The target is a DUF2750 domain-containing protein from Pseudomonas, possibly a single domain of it: MSRDDRLDYFLHKVSDFEEVWGLHDNGWATSGFADGEAVPFWPEAALAMSCATAEWSGYEARSIPLGDFLVKWLPGMQADRRVCQVFPVPQCQGLVMTADDLARALWQVMD

The starting design is a 64-residue minibinder: MKKRKFTKRQLLIIRIVLKYLGVPLSDETIERVITEESFEKILKLYEKLVKFGLLYGDDYGEIR

Computed backbone of the complex, before any changes:
């Protein structure tokens, strides 16, 4: 799947199941991006767990309710200048998006 | 087959506002008891809560 296909899958799966998945071990996983941090998110627990290797070894998948994601996470991340990495896989980084752009995309597929 | 009153977006907005007010309801209950007139009032409250940042907590997830 291309990054665009993974973004489409993420948006529809998350809107349908109303859960966003991250990796968690005494805090949520991040990676470096430009001068800041990217927070990775997955549409399913198993997909997040497939990336729990190397620096993220020992992390576990943990869900975020979509409501909380839209009203707390994305606005807070935008204010903190943290970006989203949407649906990474072991072979390929996820699509990097600003929190505002991801929020807009999620609201749009729910119309 | 019955047609739902509210879209996914509308149901999510309703749930967000009801959670803020401390009275969460299921989608089935929302479809049964929330009228379109009540939704308009809920939407206006939602828009104010977003505009004034009242839905944001200090407690989005702790980042490592």
């Amino acid at each position: 799947m291309s990054r665009d296909d993974r973004l489409d899958y993420f948006l529809h799966k998350v809107s349908d199941f109303e859960e966003v998945w991250g990796l968690h071990d005494n805090g949520w996983a991040t990676s470096g991006f430009a001068d800041g941090e990217a927070v990775p998110f997955w549409p399913e627990a198993a997909l997040a767990m497939s990336c729990a290797t190397a620096e993220w070894s020992g992390y576990e998948a943990r869900s975020i309710p979509l409501g909380d994601f839209l009203v707390k996470w994305l606005p807070g991340m935008q204010a903190d200048r943290r970006v989203c990495q949407v649906f990474p896989v072991p072979q390929c980084q996820g699509l990097v998006m600003t929190a505002d752009d991801l929020a807009r995309a999620l609201w749009q597929v729910m119309d | 087959m019955k047609k739902r009153k509210f879209t996914k977006r509308q149901l999510l907005i309703i749930r967000i506002v009801l959670k803020y007010l401390g009275v969460p309801l299921s989608d089935e209950t929302i479809e049964r008891v929330i009228t379109e007139e009540s939704f308009e009032k809920i939407l206006k409250l939602y828009e104010k809560l977003v505009k004034f940042g009242l839905l944001y907590g200090d407690d989005y997830g702790e980042i490592r």

The site combines a largely nonpolar helical surface (target L66, V71, W107 and M110), nearby acids (D16, E18, D68 and D111), and a neighboring stretch that includes W28, W73, D80 and R82. The binder lays its first and third helices against the nonpolar surface and runs its C-terminal tail along the neighboring stretch.

Each variant edits the working design, the best binder so far, and is compared with it. Every structure here, and every gain, loss or tie, is estimated by computation rather than measured.

## Variant 1: the last residue

What does R64->G do at the tip of the binder's tail?

Result: The edit is predicted to be tolerated, but is not kept. Arginine forms a salt bridge with target D25, hydrogen-bonds to Y59 and the D25 backbone, and rests against G27. Glycine retains only the backbone hydrogen bond to target W28, suggesting that the side chain is dispensable here.

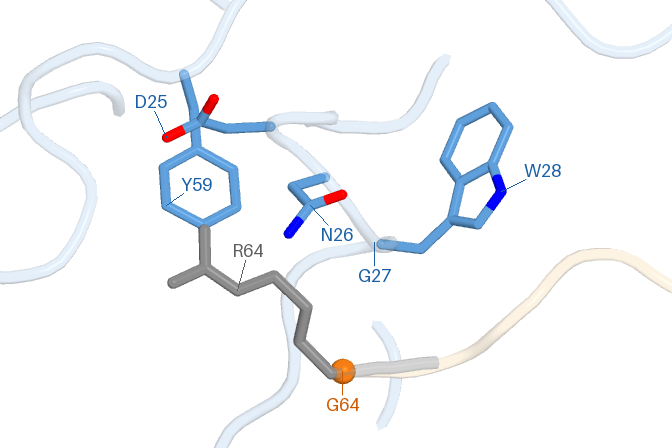
R64->G near target D25, W28 and Y59, with the old side chain in gray, the new in orange and target residues in blue. Dashes in these pictures mark polar contacts in a single prediction; the text goes by what most predictions agree on, which may be fewer bonds.

## Variant 2: helix 1 and the tail

How does K8->W/K19->R/E62->D fare?

Result: It underperforms badly in silico. Binder K8 and K19 originally pair with target D16 and D68, while E62 bonds to W28 through its backbone. Two edits conserve charge, but tryptophan cannot form a salt bridge. That is a plausible cost, though the variant has no reliable pose to check.

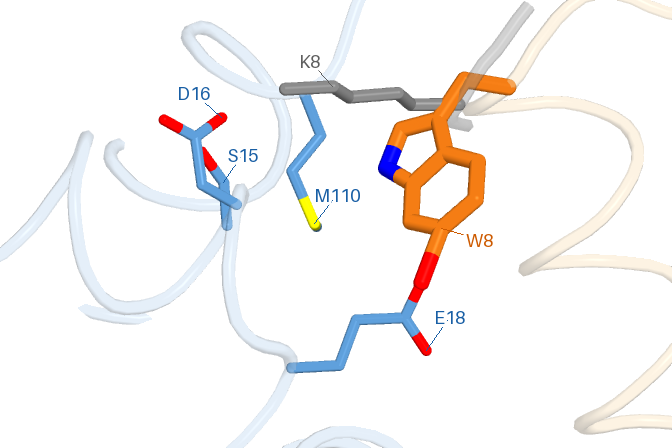
K8->W beside target D16 and M110.

## Variant 3: two helices and the tail

What follows from R15->N/L55->Y/I63->V?

Result: The combination is computed to be unfavorable. Asparagine removes the charge that pairs with target E18, tyrosine enlarges a side chain touching V71, and valine shortens one lying against T30 and R82. The new placement is uncertain, and any of these could be responsible.

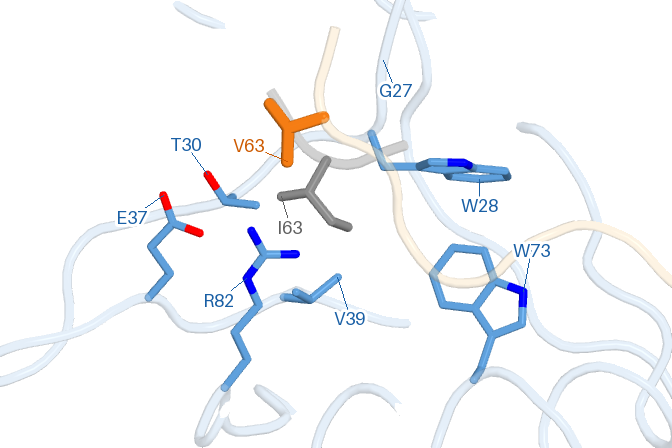
I63->V near target W28, T30 and R82.

## Variant 4: both ends of the interface

What happens with K8->E/L12->F/R64->G?

Result: These edits are predicted to destabilize the complex severely. No dependable pose emerges, but R64->G is tolerated alone, so suspicion falls on helix 1. Glutamate could repel target D16, and phenylalanine may crowd the space leucine fills among L66, W107 and M110.

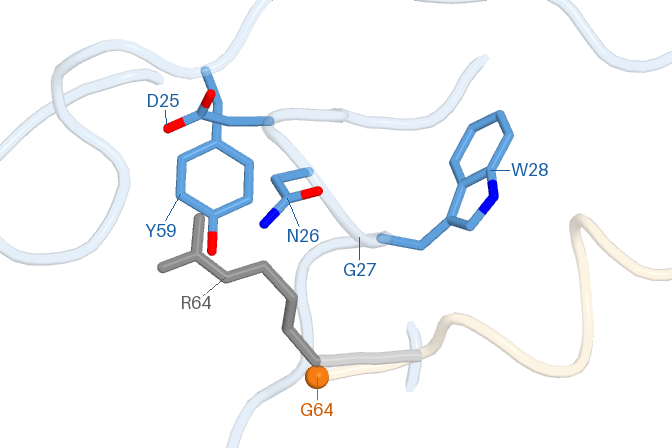
R64->G near target D25, G27 and Y59.

## Variant 5: position 64 again

How does R64->S compare?

Result: Serine is predicted to be harmless, and the working design stays as it is. The bonds to target D25 and Y59 disappear, as does binder I16's contact with G67. Serine still touches G27, keeps the backbone bond to W28 and adds a hydrogen bond to that same backbone. Again, a small residue seems sufficient.

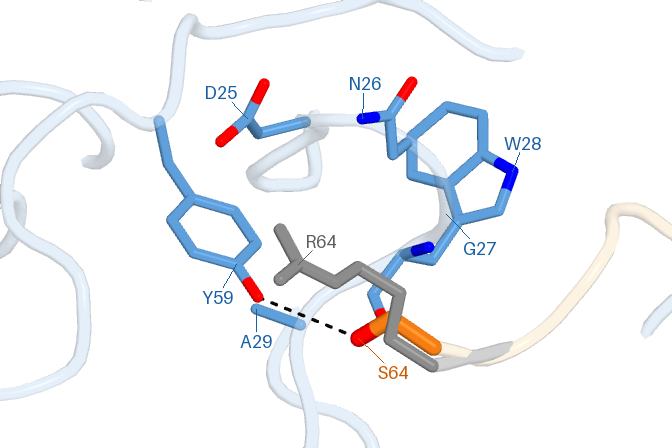
R64->S beside target G27 and W28.

## Variant 6: two charges and a ring

What is the effect of K8->M/R9->W/Y60->V?

Result: The set is predicted to be very damaging. It removes the positive charges facing target D16 and D111, along with the tyrosine that covers W73, G76 and M77 and hydrogen-bonds to D80 and R82. Without a trustworthy pose, these losses cannot be separated.

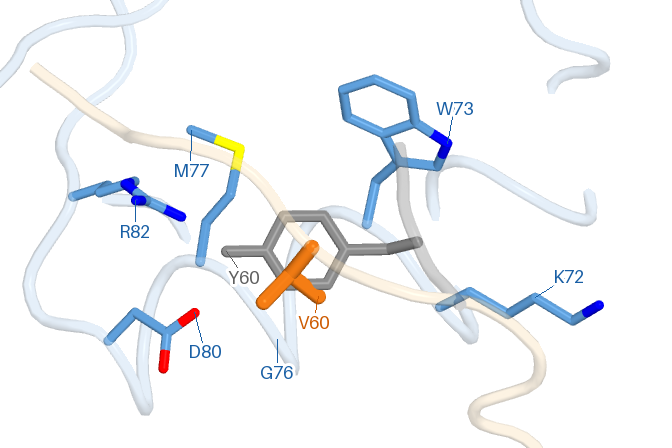
Y60->V near target W73, D80 and R82, with the variant laid onto the earlier design's pose.

## Variant 7: two arginines and a glycine

Where does R9->E/R15->K/G57->T lead?

Result: It is computed to be strongly unfavorable, and its pose is unresolved. Lysine preserves the charge facing target E18, and binder G57 only grazes K72. Reversing the charge opposite target D111 is a likely culprit, although threonine could also strain a loop that has glycine's flexibility.

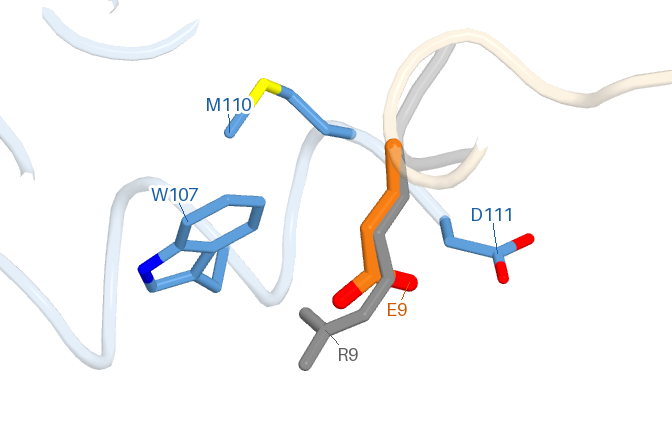
R9->E beside target W107, M110 and D111.

## Variant 8: a hydroxyl on helix 3

What does Y46->F change?

Result: It outperforms the working design in silico and is carried forward. Tyrosine contacts target W107, whereas phenylalanine contacts both W107 and V71. Dropping the hydroxyl probably lets the ring settle more comfortably against these nonpolar neighbors.

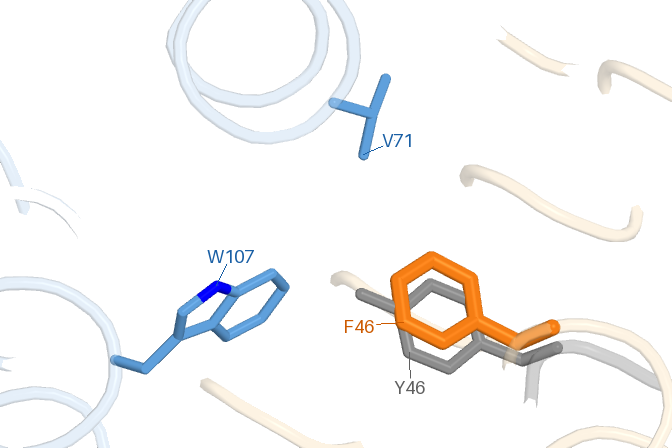
Y46->F beside target V71 and W107.

## Variant 9: position 9

How does R9->F fare on helix 1?

Result: This single edit is predicted to be very harmful. Arginine lies against target W107 and M110, makes a backbone hydrogen bond with M110 and pairs with D111. The phenylalanine variant has no convincing pose. Like the tryptophan and glutamate combinations, it suggests a need for a flexible, positively charged side chain here.

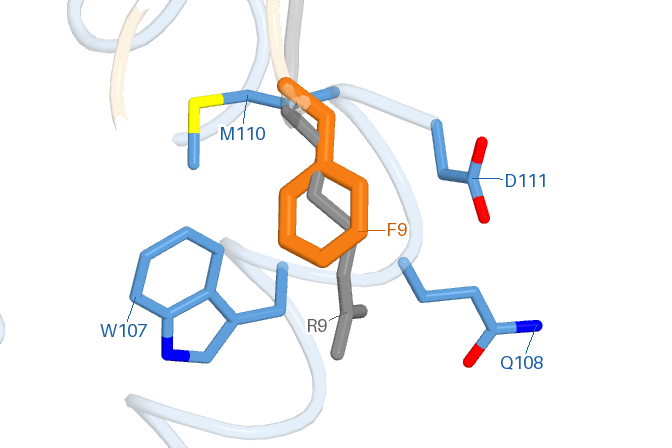
R9->F near target W107, M110 and D111.

## Variant 10: a glycine on helix 3

What comes of G53->L?

Result: Leucine is predicted to be highly advantageous and joins the working design. Glycine makes no consistent contact, while leucine reaches target V71, which binder V50 now touches too. The likely benefit is fuller nonpolar packing, perhaps helped by leucine's greater tendency to form a helix.

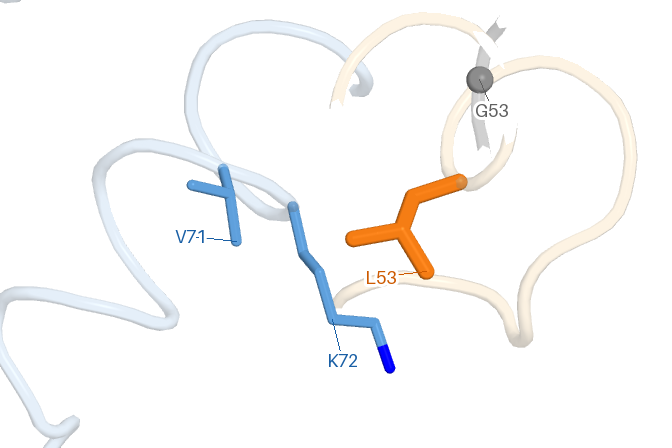
G53->L beside target V71 and K72.

## Variant 11: the tail's tyrosine

What does Y60->M do?

Result: The edit is computed to be unfavorable. Tyrosine touches target K72, W73, G76, M77 and D80, with hydrogen bonds to D80, R82 and the W73 backbone. Methionine keeps only the packing against W73. It apparently cannot replace a broad ring tipped with a hydroxyl.

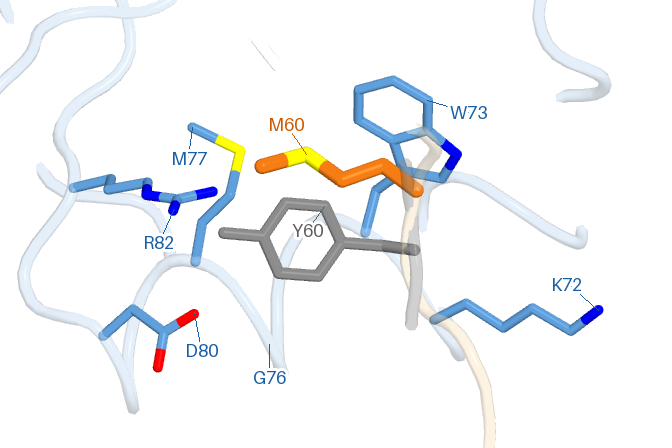
Y60->M among target W73, M77, D80 and R82.

## Variant 12: three polar substitutions

How does L12->D/F46->K/R64->N perform?

Result: It falls far behind, underperforming in silico with no reliable pose. Asparagine gives up the salt bridge to target D25, but earlier variants tolerate that loss. The likelier problem is placing charges where binder L12 and F46 cover target L66, V71, W107 and M110, since burying a charge is costly.

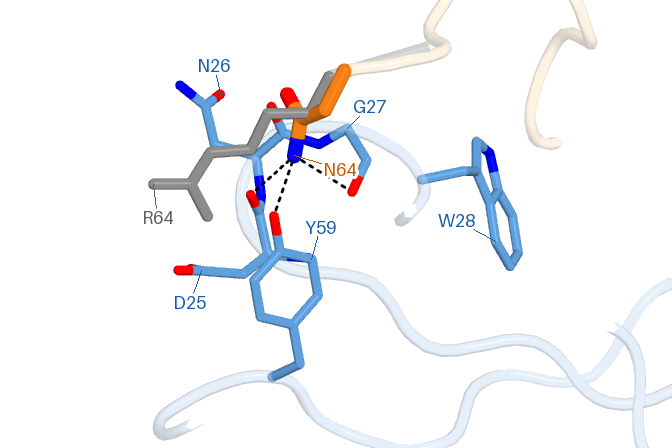
R64->N near target D25, W28 and Y59.

## Variant 13: three loop positions

What happens with K3->L/D59->T/I63->L?

Result: The trio is predicted to be tolerated, though it is not adopted. Binder position 3 stays out of steady contact, and position 59 loses its faint touch on target K72. Leucine at 63 keeps target T30 and R82 and adds V39, while binder R64 loses its hydrogen bond to target Y59. These small changes may offset each other.

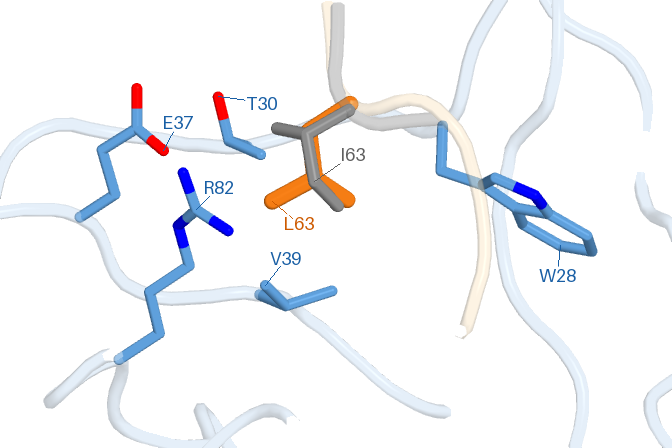
I63->L near target T30, V39 and R82.

## Variant 14: helix 3 and the following loop

What is the effect of I42->L/F52->Y/D59->T?

Result: Together they are predicted to stabilize the complex, and all are carried forward. Binder positions 42 and 52 make no steady target contact before or after, while T59 now rests on target G76. Target K72 gains packing from binder L53 and a salt bridge from D58. Binder Y60 gains packing on target R82 but loses K72 and its backbone bond to W73.

The loop may be seated better, but no single edit can be credited, especially as D59->T also appears in the neutral variant 13.

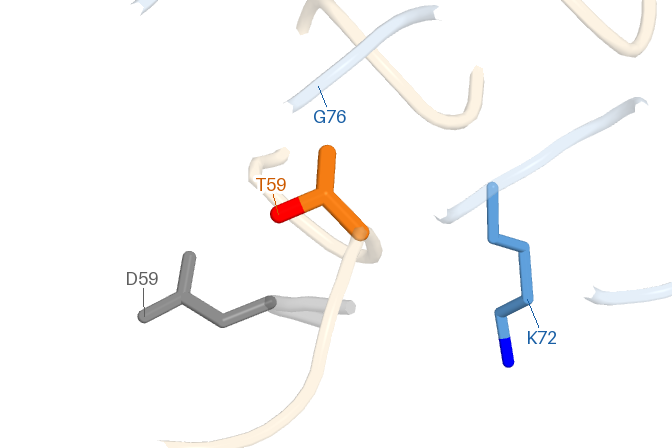
D59->T beside target K72 and G76.

## Variant 15: a branched last residue

How does R64->I compare?

Result: Isoleucine is predicted to be damaging. It packs against target W28 and T30, giving up arginine's contacts with D25, G27 and Y59 and the W28 backbone bond that glycine and serine preserve. Binder L53 and D58 also let go of target K72, and T59 of G76. The branched, nonpolar side chain may pull the tail out of place, though the small residues were tried on an earlier design.

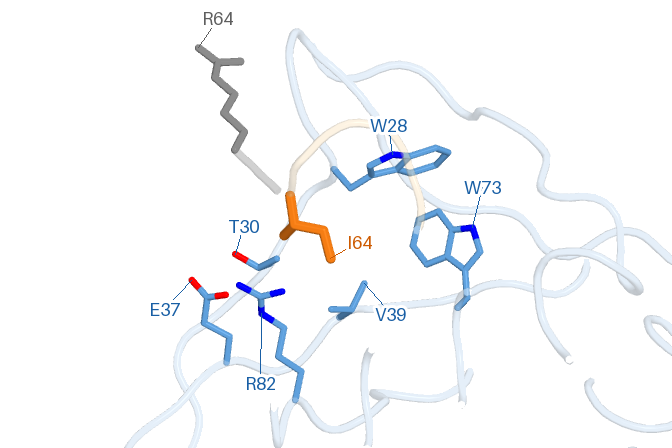
R64->I near target W28 and T30, with the old binder laid onto the new pose.

## Variant 16: position 60 again

What does Y60->V do alone?

Result: Valine is computed to be strongly unfavorable. It touches only target W73, losing G76, M77 and the hydrogen bonds to D80 and R82. The binder's D58 salt bridge to K72 and T59 contact with G76 also vanish. New contacts from binder I63 to target W28 and V39, and from R64 to T30, evidently do not compensate. As with methionine, the missing ring and hydroxyl probably explain the decline.

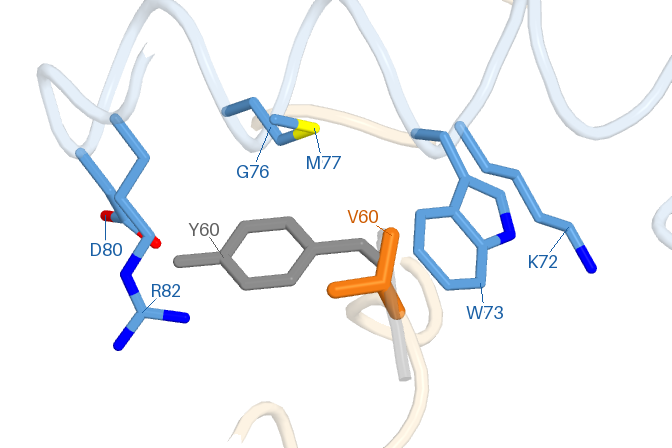
Y60->V among target W73, G76, D80 and R82.

## The final design

The best design overall is variant 14, carrying I42->L/Y46->F/F52->Y/G53->L/D59->T. It far outperforms the start in silico, and its interface is predicted with confidence.

Its sequence is: MKKRKFTKRQLLIIRIVLKYLGVPLSDETIERVITEESFEKLLKLFEKLVKYLLLYGDTYGEIR

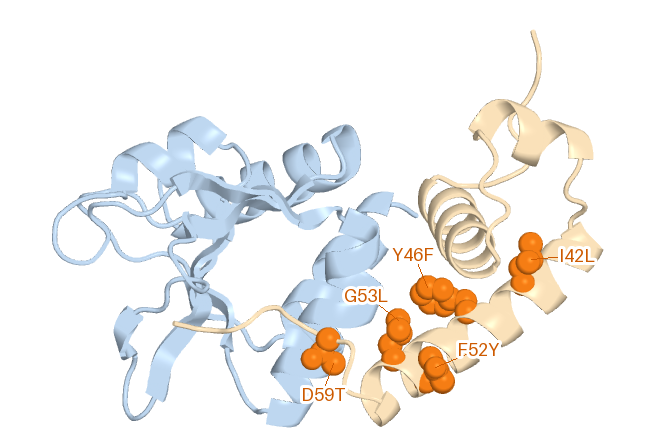
The final complex, with the target in pale blue, the binder in pale orange and side chains that differ from the start as orange spheres.

## What this target wants

The predictions favor nonpolar coverage of target V71 and W107. Binder F46 spans both, V50 and L53 add packing on V71, and L12, I13 and I16 extend the patch from helix 1. Phenylalanine at 46 and leucine at 53 are the gains traced to single edits.

Around that patch, the favored design matches charges: binder K8, R9 and R15 meet target D16, D111 and E18, and binder D58 meets target K72. The evidence is firmest for R9, the only one of these edited alone.

In the tail, the predictions favor tyrosine at 60, packed against target W73, G76 and M77 and hydrogen-bonded to D80 and R82. Position 63 appears to accept isoleucine or leucine. Position 64 accepts arginine, glycine or serine, all of which keep the backbone bond to target W28.

The predictions argue against an aromatic at 9, methionine or valine at 60, and isoleucine at 64. With less certainty, since these edits come only in combinations, they also discourage acids at 8 and 9 and charges at 12 and 46.